# Tracing mutations in a minibinder against a Bacillota nucleic acid-binding protein

The target was a nucleic acid-binding protein from Bacillota, and the sequence used may represent just one of its domains.

Target sequence: MEKIVVSDTSPLIGLAHLGLLTIPKMLWGKLYIPNAVFAEVLRKSPGREEVQRAVSDGWIIVKKVNDMATVKILNEVFGPGESECFVLVRELKAHLLVMDEKRGRKAAKRFGFRLTGTVGILTTAVEKGLLQAEDMPALLKKLKDCGFRLSNDLVRQFAGS

Starting minibinder, 63 residues: SLEEELRAQLRELRRRFRASGGRSPRIASKIRLAEESIGNPDAEIFLRVYLEQIAKSLAEALR

The site on the target was mostly helical. T70, I73, L74, V77, F86, V87 and F111, together with the loop residues F78 and F113, offered a largely nonpolar surface. Alongside them lay the acidic D67 and E76 and the basic R90 and R110.

The starting binder met this site mainly through helix 3, which presented I45, F46, L47, V49, Y50 and Q53 for packing and D42 and E52 for polar contacts. Its helix 2 contributed L33. Each mutant was built on the current lead, meaning the best design up to that point, and compared with it. The structures and binding effects were predicted rather than measured, and may be mistaken.

## 1. Q53H

Q53H, in binder helix 3, was computed to be favorable. Glutamine had rested against the target's V77, whereas histidine lay against both V77 and E76. Nearby, the binder's Y50 gained a hydrogen bond to target E76, and further along the helix, binder D42 no longer sat close to the similarly charged target D67.

A flat, polar ring may suit a spot where a nonpolar side chain adjoins an acidic one. This mutant became the current lead, and H53 was carried forward.

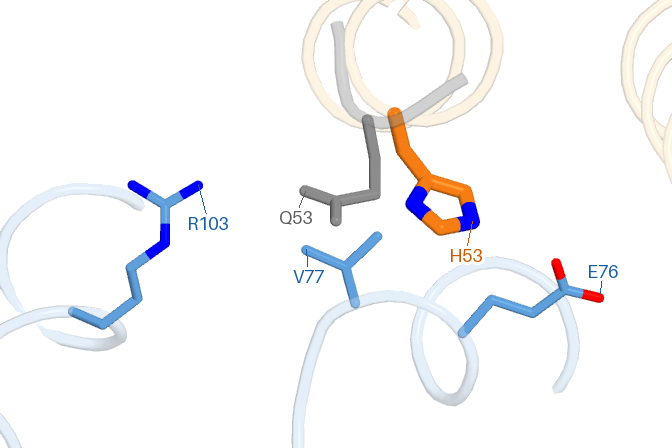
Q53H beside target E76, V77 and R103, with the old side chain in gray, the new one in orange and target residues in blue. In every panel, a dashed line is a polar contact in that particular model; the description keeps to bonds found in a majority of the models.

## 2. L47V

With L47V in helix 3, computed binding stayed about level. Leucine had leaned on the target's I73, which the shorter valine hardly reached. The backbone hydrogen bond from binder D42 to target R90 also disappeared, and binder R48 came near the positive charge of target R110. That these changes had so little net effect suggests the leucine's contact was dispensable. The mutation was not kept.

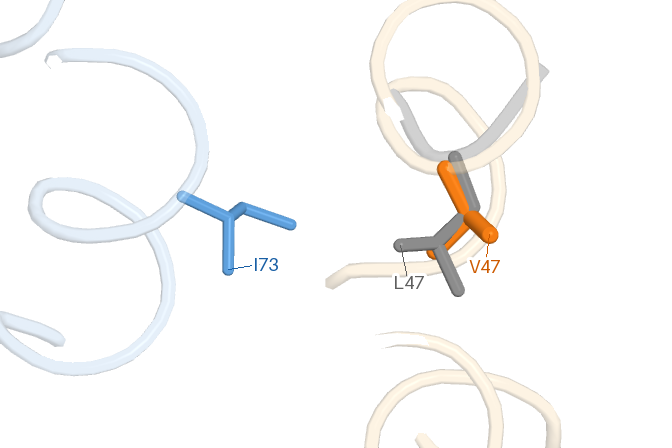
L47V shown with target I73.

## 3. S37T

S37T, in helix 2, was computed to be neutral. Serine had only grazed the target's I73, and threonine, with its extra methyl group, settled against it. Binder L33 and Y50 already touched that isoleucine, so there may have been little to gain from covering it further. The current lead was unchanged.

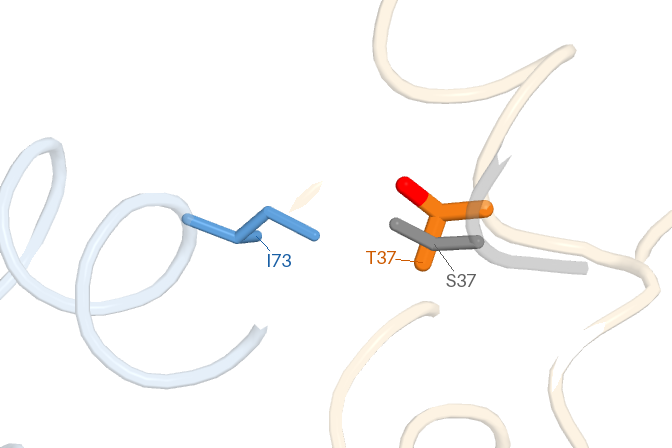
S37T next to target I73.

## 4. F46L and V49M

Computed binding went down sharply when F46L and V49M were made together in helix 3. In the current lead, the binder's F46 sat among target T70, L74, F86, V87, R90, F111 and F113, while binder V49 met target V77, F78 and F111. The mutant could not be placed reliably on the target, so its contacts were unknown.

Leucine may have underfilled the space occupied by the aromatic ring, or methionine may have been too long for the valine's place. The pair did not separate these possibilities, and both mutations were dropped.

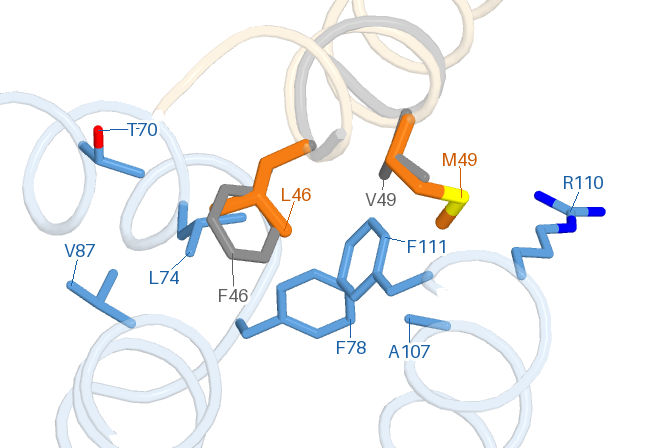
F46L and V49M with target T70, L74, F78, V87, A107, R110 and F111.

## 5. H53D

H53D, in helix 3, was computed to be unfavorable. Aspartate kept the contact with target V77 but gave up the one with E76. That glutamate also lost its salt bridge to binder K30 and its hydrogen bond to binder Y50, and binder D42 again approached target D67.

A negative charge introduced beside the target's E76 probably disturbed the polar network around it, which would explain why the damage spread beyond the mutated residue. Histidine stayed.

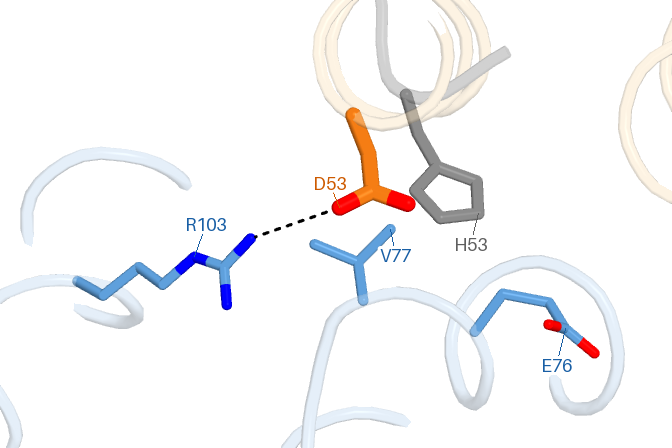
H53D near target E76, V77 and R103.

## 6. F46Y and V49F

The helix 3 pair F46Y and V49F lowered computed binding. Tyrosine retained most of the phenylalanine's neighbors and formed a hydrogen bond to the backbone of target F86, but lost target V87. At binder position 49, the new ring kept target V77 and F78 while trading F111 for R110. Binder Y50 also lost its hydrogen bond to target E76.

Burying a hydroxyl can cost more than a hydrogen bond repays, and two enlarged side chains may have crowded each other. Either mutation could have been responsible, and neither was retained.

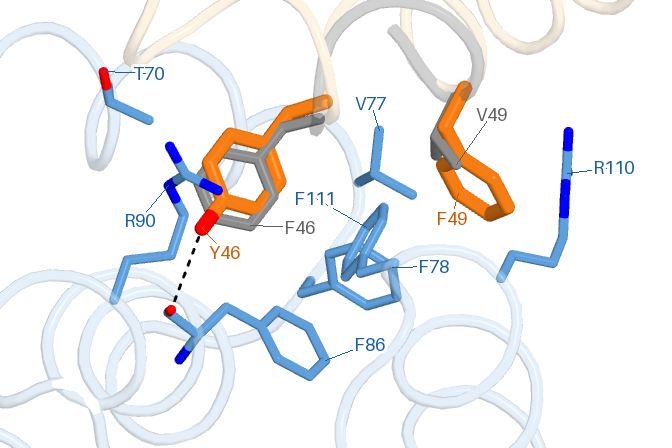
F46Y and V49F among target T70, V77, F78, F86, R90, R110 and F111.

## 7. L33H and D42E

L33H in helix 2, combined with D42E in helix 3, left computed binding essentially unchanged. Histidine lay against the target's I73 as leucine had. Glutamate stayed against target R90, with a salt bridge replacing the earlier backbone hydrogen bond, while binder L47 lost contact with target I73.

An exposed salt bridge competes with water and often adds little, although opposing effects of the two mutations could also have canceled. The current lead remained in place.

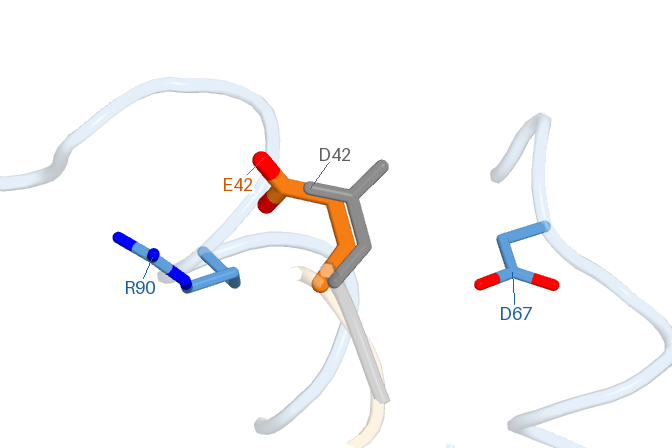
D42E with target D67 and R90.

## 8. E52G

Computed binding went down with E52G in helix 3. The glutamate had formed a salt bridge with the target's R110, and glycine made no lasting contact with the target. Losing the charge pair was a likely cause, but glycine also tends to destabilize helices, so the cost may have been partly structural. E52 was kept.

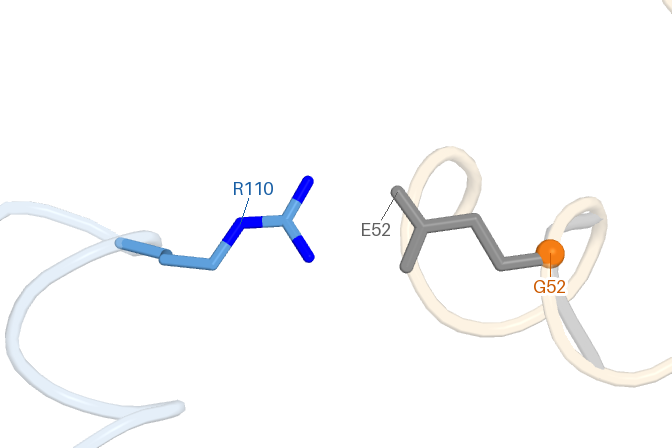
E52G opposite target R110.

## 9. K30R and F46L

Together, K30R in helix 2 and F46L in helix 3 were computed to be strongly unfavorable. Beforehand, binder K30 had paired with target E76, and binder F46 had occupied the pocket lined by target L74, F86, V87 and their neighbors. Afterward, no dependable arrangement of the complex emerged.

Arginine preserves the positive charge, and F46L had also been present in mutant 4, so suspicion fell on the loss of the ring. F46L was not tested alone, however, and this remained an inference. Both mutations were discarded.

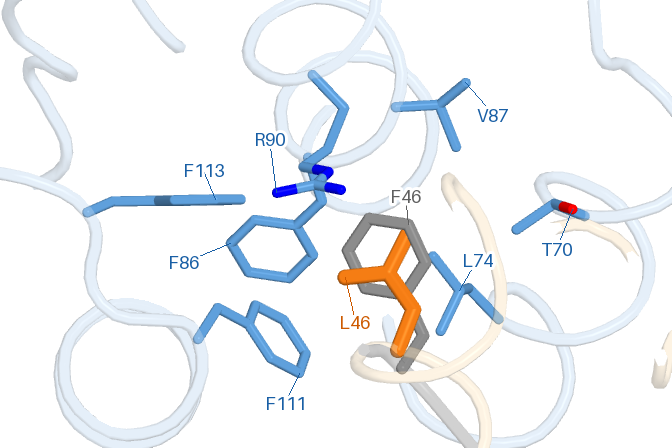
F46L with target T70, L74, F86, V87, R90, F111 and F113.

## 10. L47R and Y50P

L47R and Y50P, both in helix 3, sent computed binding far down. Both original residues had touched the target's I73, and the tyrosine had also lain against target E76 and hydrogen-bonded to it. The mutant's position on the target was too uncertain to assign contacts.

Proline removed the tyrosine's ring and hydroxyl and, lacking a backbone amide hydrogen, may have distorted the helix. Arginine may have added a penalty by bringing charge to a nonpolar surface. Neither went forward.

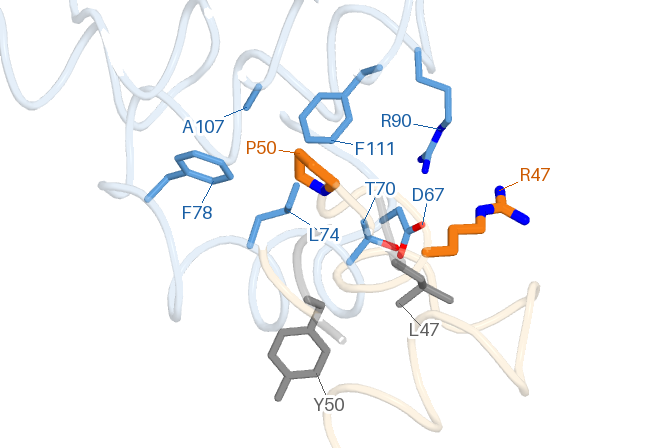
L47R and Y50P overlaid on the earlier design's pose, with target D67, T70, L74, F78, R90, A107 and F111.

## 11. F46W and V49K

A large fall in computed binding followed F46W and V49K in helix 3. The binder's F46 and V49 had covered adjoining nonpolar patches that shared target F111, but the mutant had no trustworthy bound model. Tryptophan may have been too bulky for the pocket, and lysine would have placed a charge near target V77 and F78. Either could account for the result, and the current lead kept its original residues.

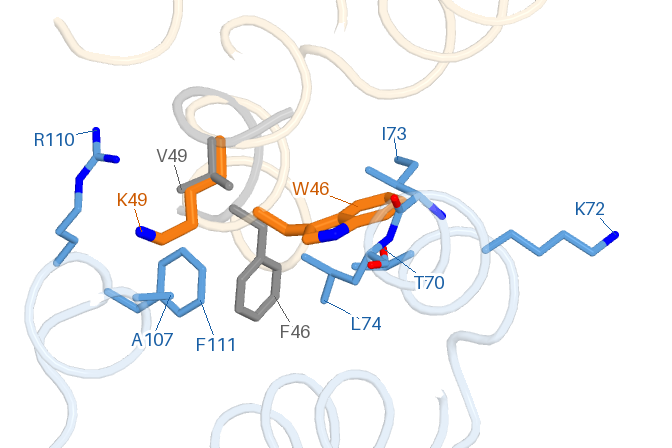
F46W and V49K superimposed on the earlier design's pose, with target T70, K72, I73, L74, A107, R110 and F111.

## 12. K30W

K30W, in helix 2, was computed to be unfavorable. The lysine's salt bridge to target E76 gave way to a hydrogen bond and packing from tryptophan. Binder H53 gained a hydrogen bond to the backbone of the same glutamate, while binder Y50 lost its own bond to that residue.

The new contacts apparently did not make up for the old ones, suggesting that a complementary charge served better here than a large ring. K30 stayed.

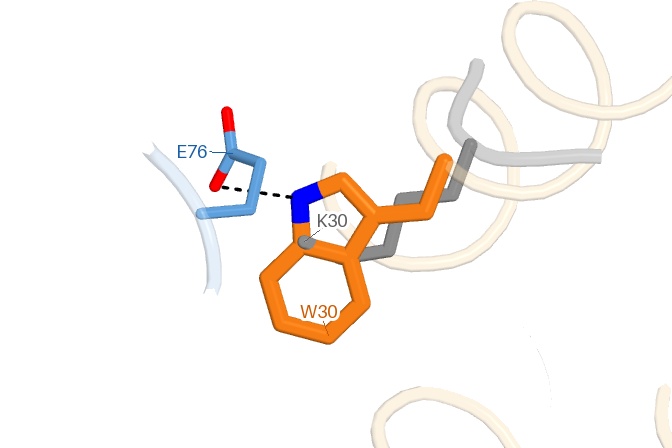
K30W beside target E76.

## 13. L33K

Computed binding went up with L33K in helix 2. Lysine preserved the leucine's contact with target I73 and added a salt bridge to target E76, although binder L47 no longer rested on target I73.

Lysine can do two jobs, laying its hydrocarbon stem across a nonpolar residue while its charged tip reaches an acid. Histidine at this position in mutant 7 had supplied only the packing, consistent with the charge providing the gain. This mutant became the current lead, carrying L33K and Q53H.

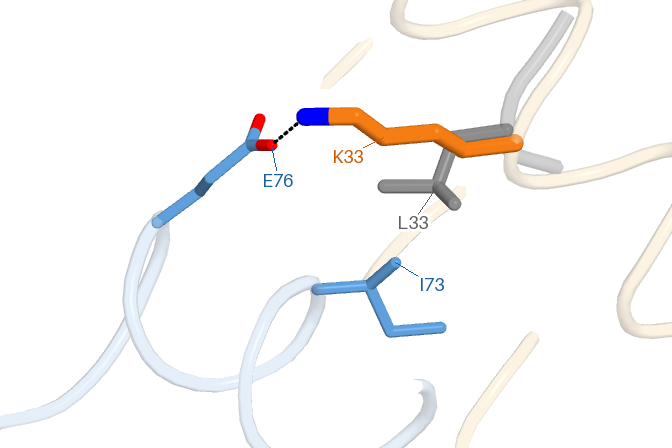
L33K with target I73 and E76.

## 14. N40D

N40D, in the loop between helices 2 and 3, reduced computed binding. Asparagine had formed a hydrogen bond with the target's D67. Aspartate has nearly the same shape, but it lacks the amide donor, and it put a negative charge next to that acid. An attraction had probably become a repulsion, and N40 was retained.

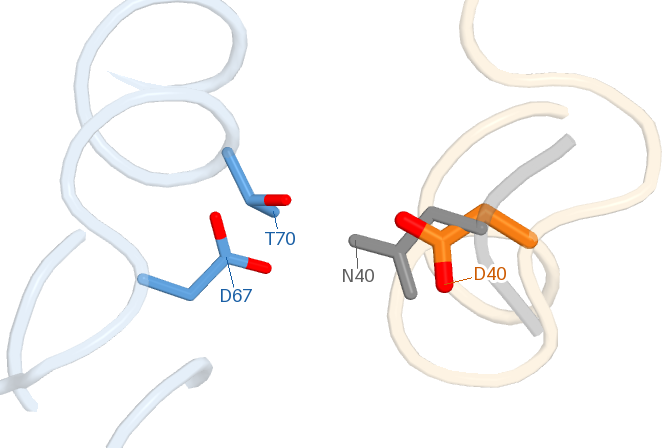
N40D near target D67 and T70.

## 15. D42G and R48P

D42G and R48P, both in helix 3, were computed to be favorable as a pair. In the current lead, binder D42 had formed a salt bridge with target R90, whereas glycine only brushed target D67 and R90. At binder position 48, arginine and proline alike made marginal contact with target R110.

The contacts did not readily explain the gain, since a salt bridge was lost and proline usually strains a helix. Removing an acid near target D67 and a base near target R110 might have eased repulsion, but neither mutation could be credited separately. Both joined L33K and Q53H in the current lead.

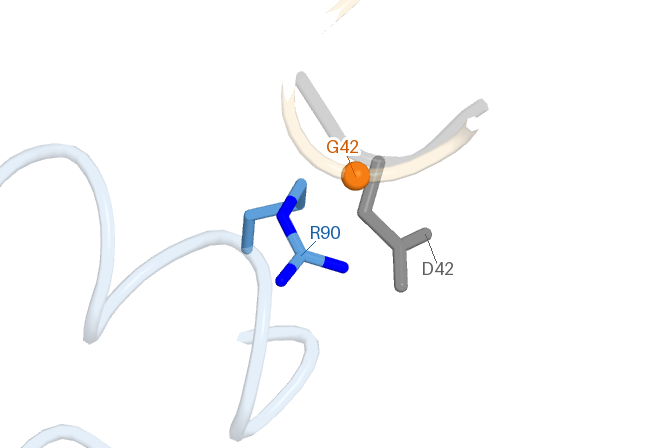
D42G shown with target R90.

## 16. A43L and L47I

Computed binding dropped with A43L and L47I in helix 3. Leucine at binder position 43 touched target T70 just as alanine had, and position 47 had no persistent target contact before or after. The contacts therefore offered no clear cause. The larger leucine may have fitted poorly, or the β-branched isoleucine may have suited the helix less well. The pair was not kept.

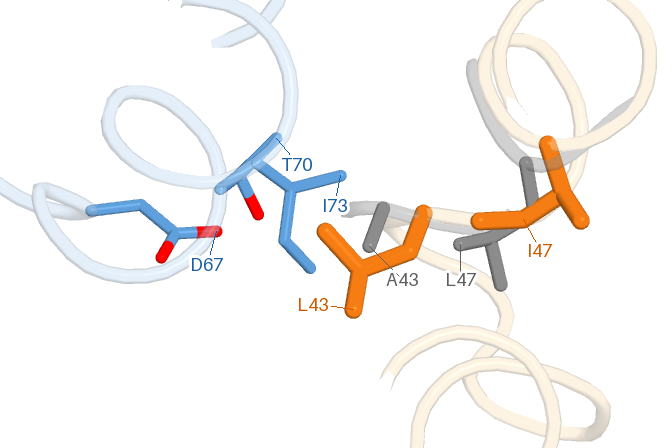
A43L and L47I with target D67, T70 and I73.

## 17. F46R

On its own, F46R in helix 3 was computed to be highly unfavorable. Phenylalanine had been enclosed by the target's nonpolar pocket, and with arginine the binder had no well-defined placement. A charged group is costly to bury, and target R90 at the pocket's edge may have repelled it as well. A change at position 46 alone was thus enough to disrupt the modelled complex, and F46 stayed.

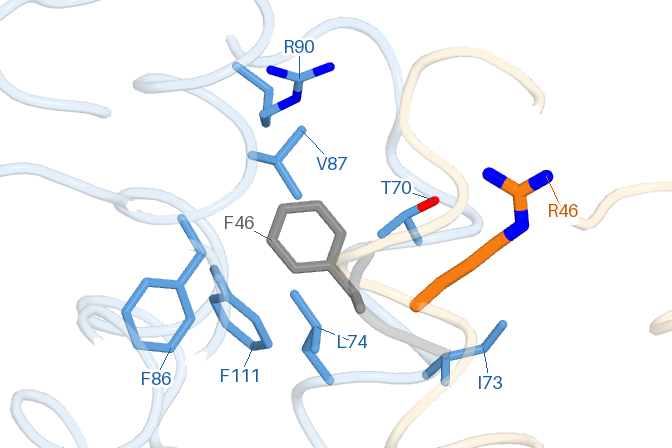
F46R among target T70, I73, L74, F86, V87, R90 and F111.

## 18. A43H

A43H, in helix 3, brought computed binding steeply down. Histidine kept the alanine's packing against target T70 and even added hydrogen bonds to target D67 and T70, so the contacts did not account for the loss. Taken with mutant 16, the result suggested that this position had little room for a larger side chain, whatever bonds it could form. Alanine was retained.

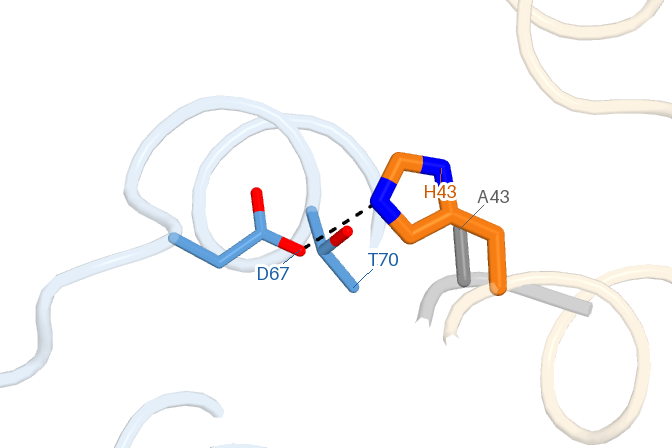
A43H beside target D67 and T70.

## The final design

The best design overall was mutant 15, which carried L33K, D42G, R48P and Q53H. Its computed binding was far better than that of the starting design, and its interface was predicted with confidence.

Final sequence: SLEEELRAQLRELRRRFRASGGRSPRIASKIRKAEESIGNPGAEIFLPVYLEHIAKSLAEALR

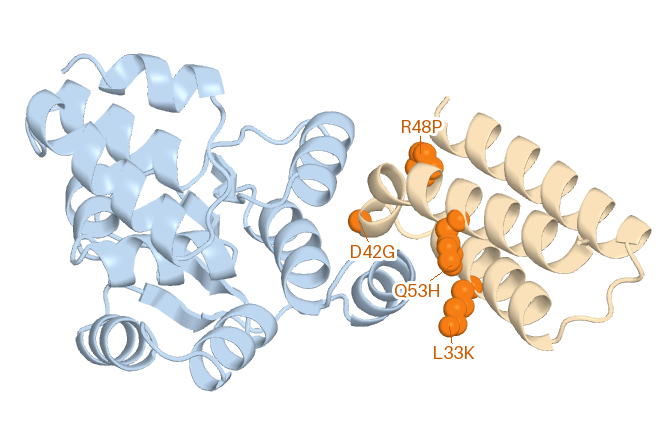
The whole final complex, with the target in pale blue, the binder in pale orange and the side chains that differ from the start as orange spheres.

## What this target wanted from a binder

The predictions favored a nonpolar center on binder helix 3, built around phenylalanine at position 46 in the pocket formed by target T70, L74, F86, V87, R90, F111 and F113. Every mutant that replaced it fared worse, although only arginine was tested alone. Around it, the favored design had a compact V49 against target V77, F78 and F111, a small A43 against target T70, and I45, which was never varied, against target F113.

Around that center, the predictions favored complementary polar groups, especially toward target E76. It received salt bridges from binder K30 and K33 and, in the final model, hydrogen bonds from binder Y50 and H53. The binder's K33, Y50 and H53 also covered target I73 or V77. Elsewhere, a neutral hydrogen-bond donor at binder position 40 suited target D67, and glutamate at position 52 suited target R110. Conservative changes at binder positions 37 and 47 made little difference, while G42 and P48 were supported only as a pair.

The predictions argued against acids at binder positions 40 and 53, extra bulk at 43, and giving up the charges at 30 and 52. Larger or charged residues at 49 and proline at 50 also looked risky, though each was seen only alongside another mutation. An added hydrogen bond did not by itself raise computed binding, and size and charge appeared to be the better guides.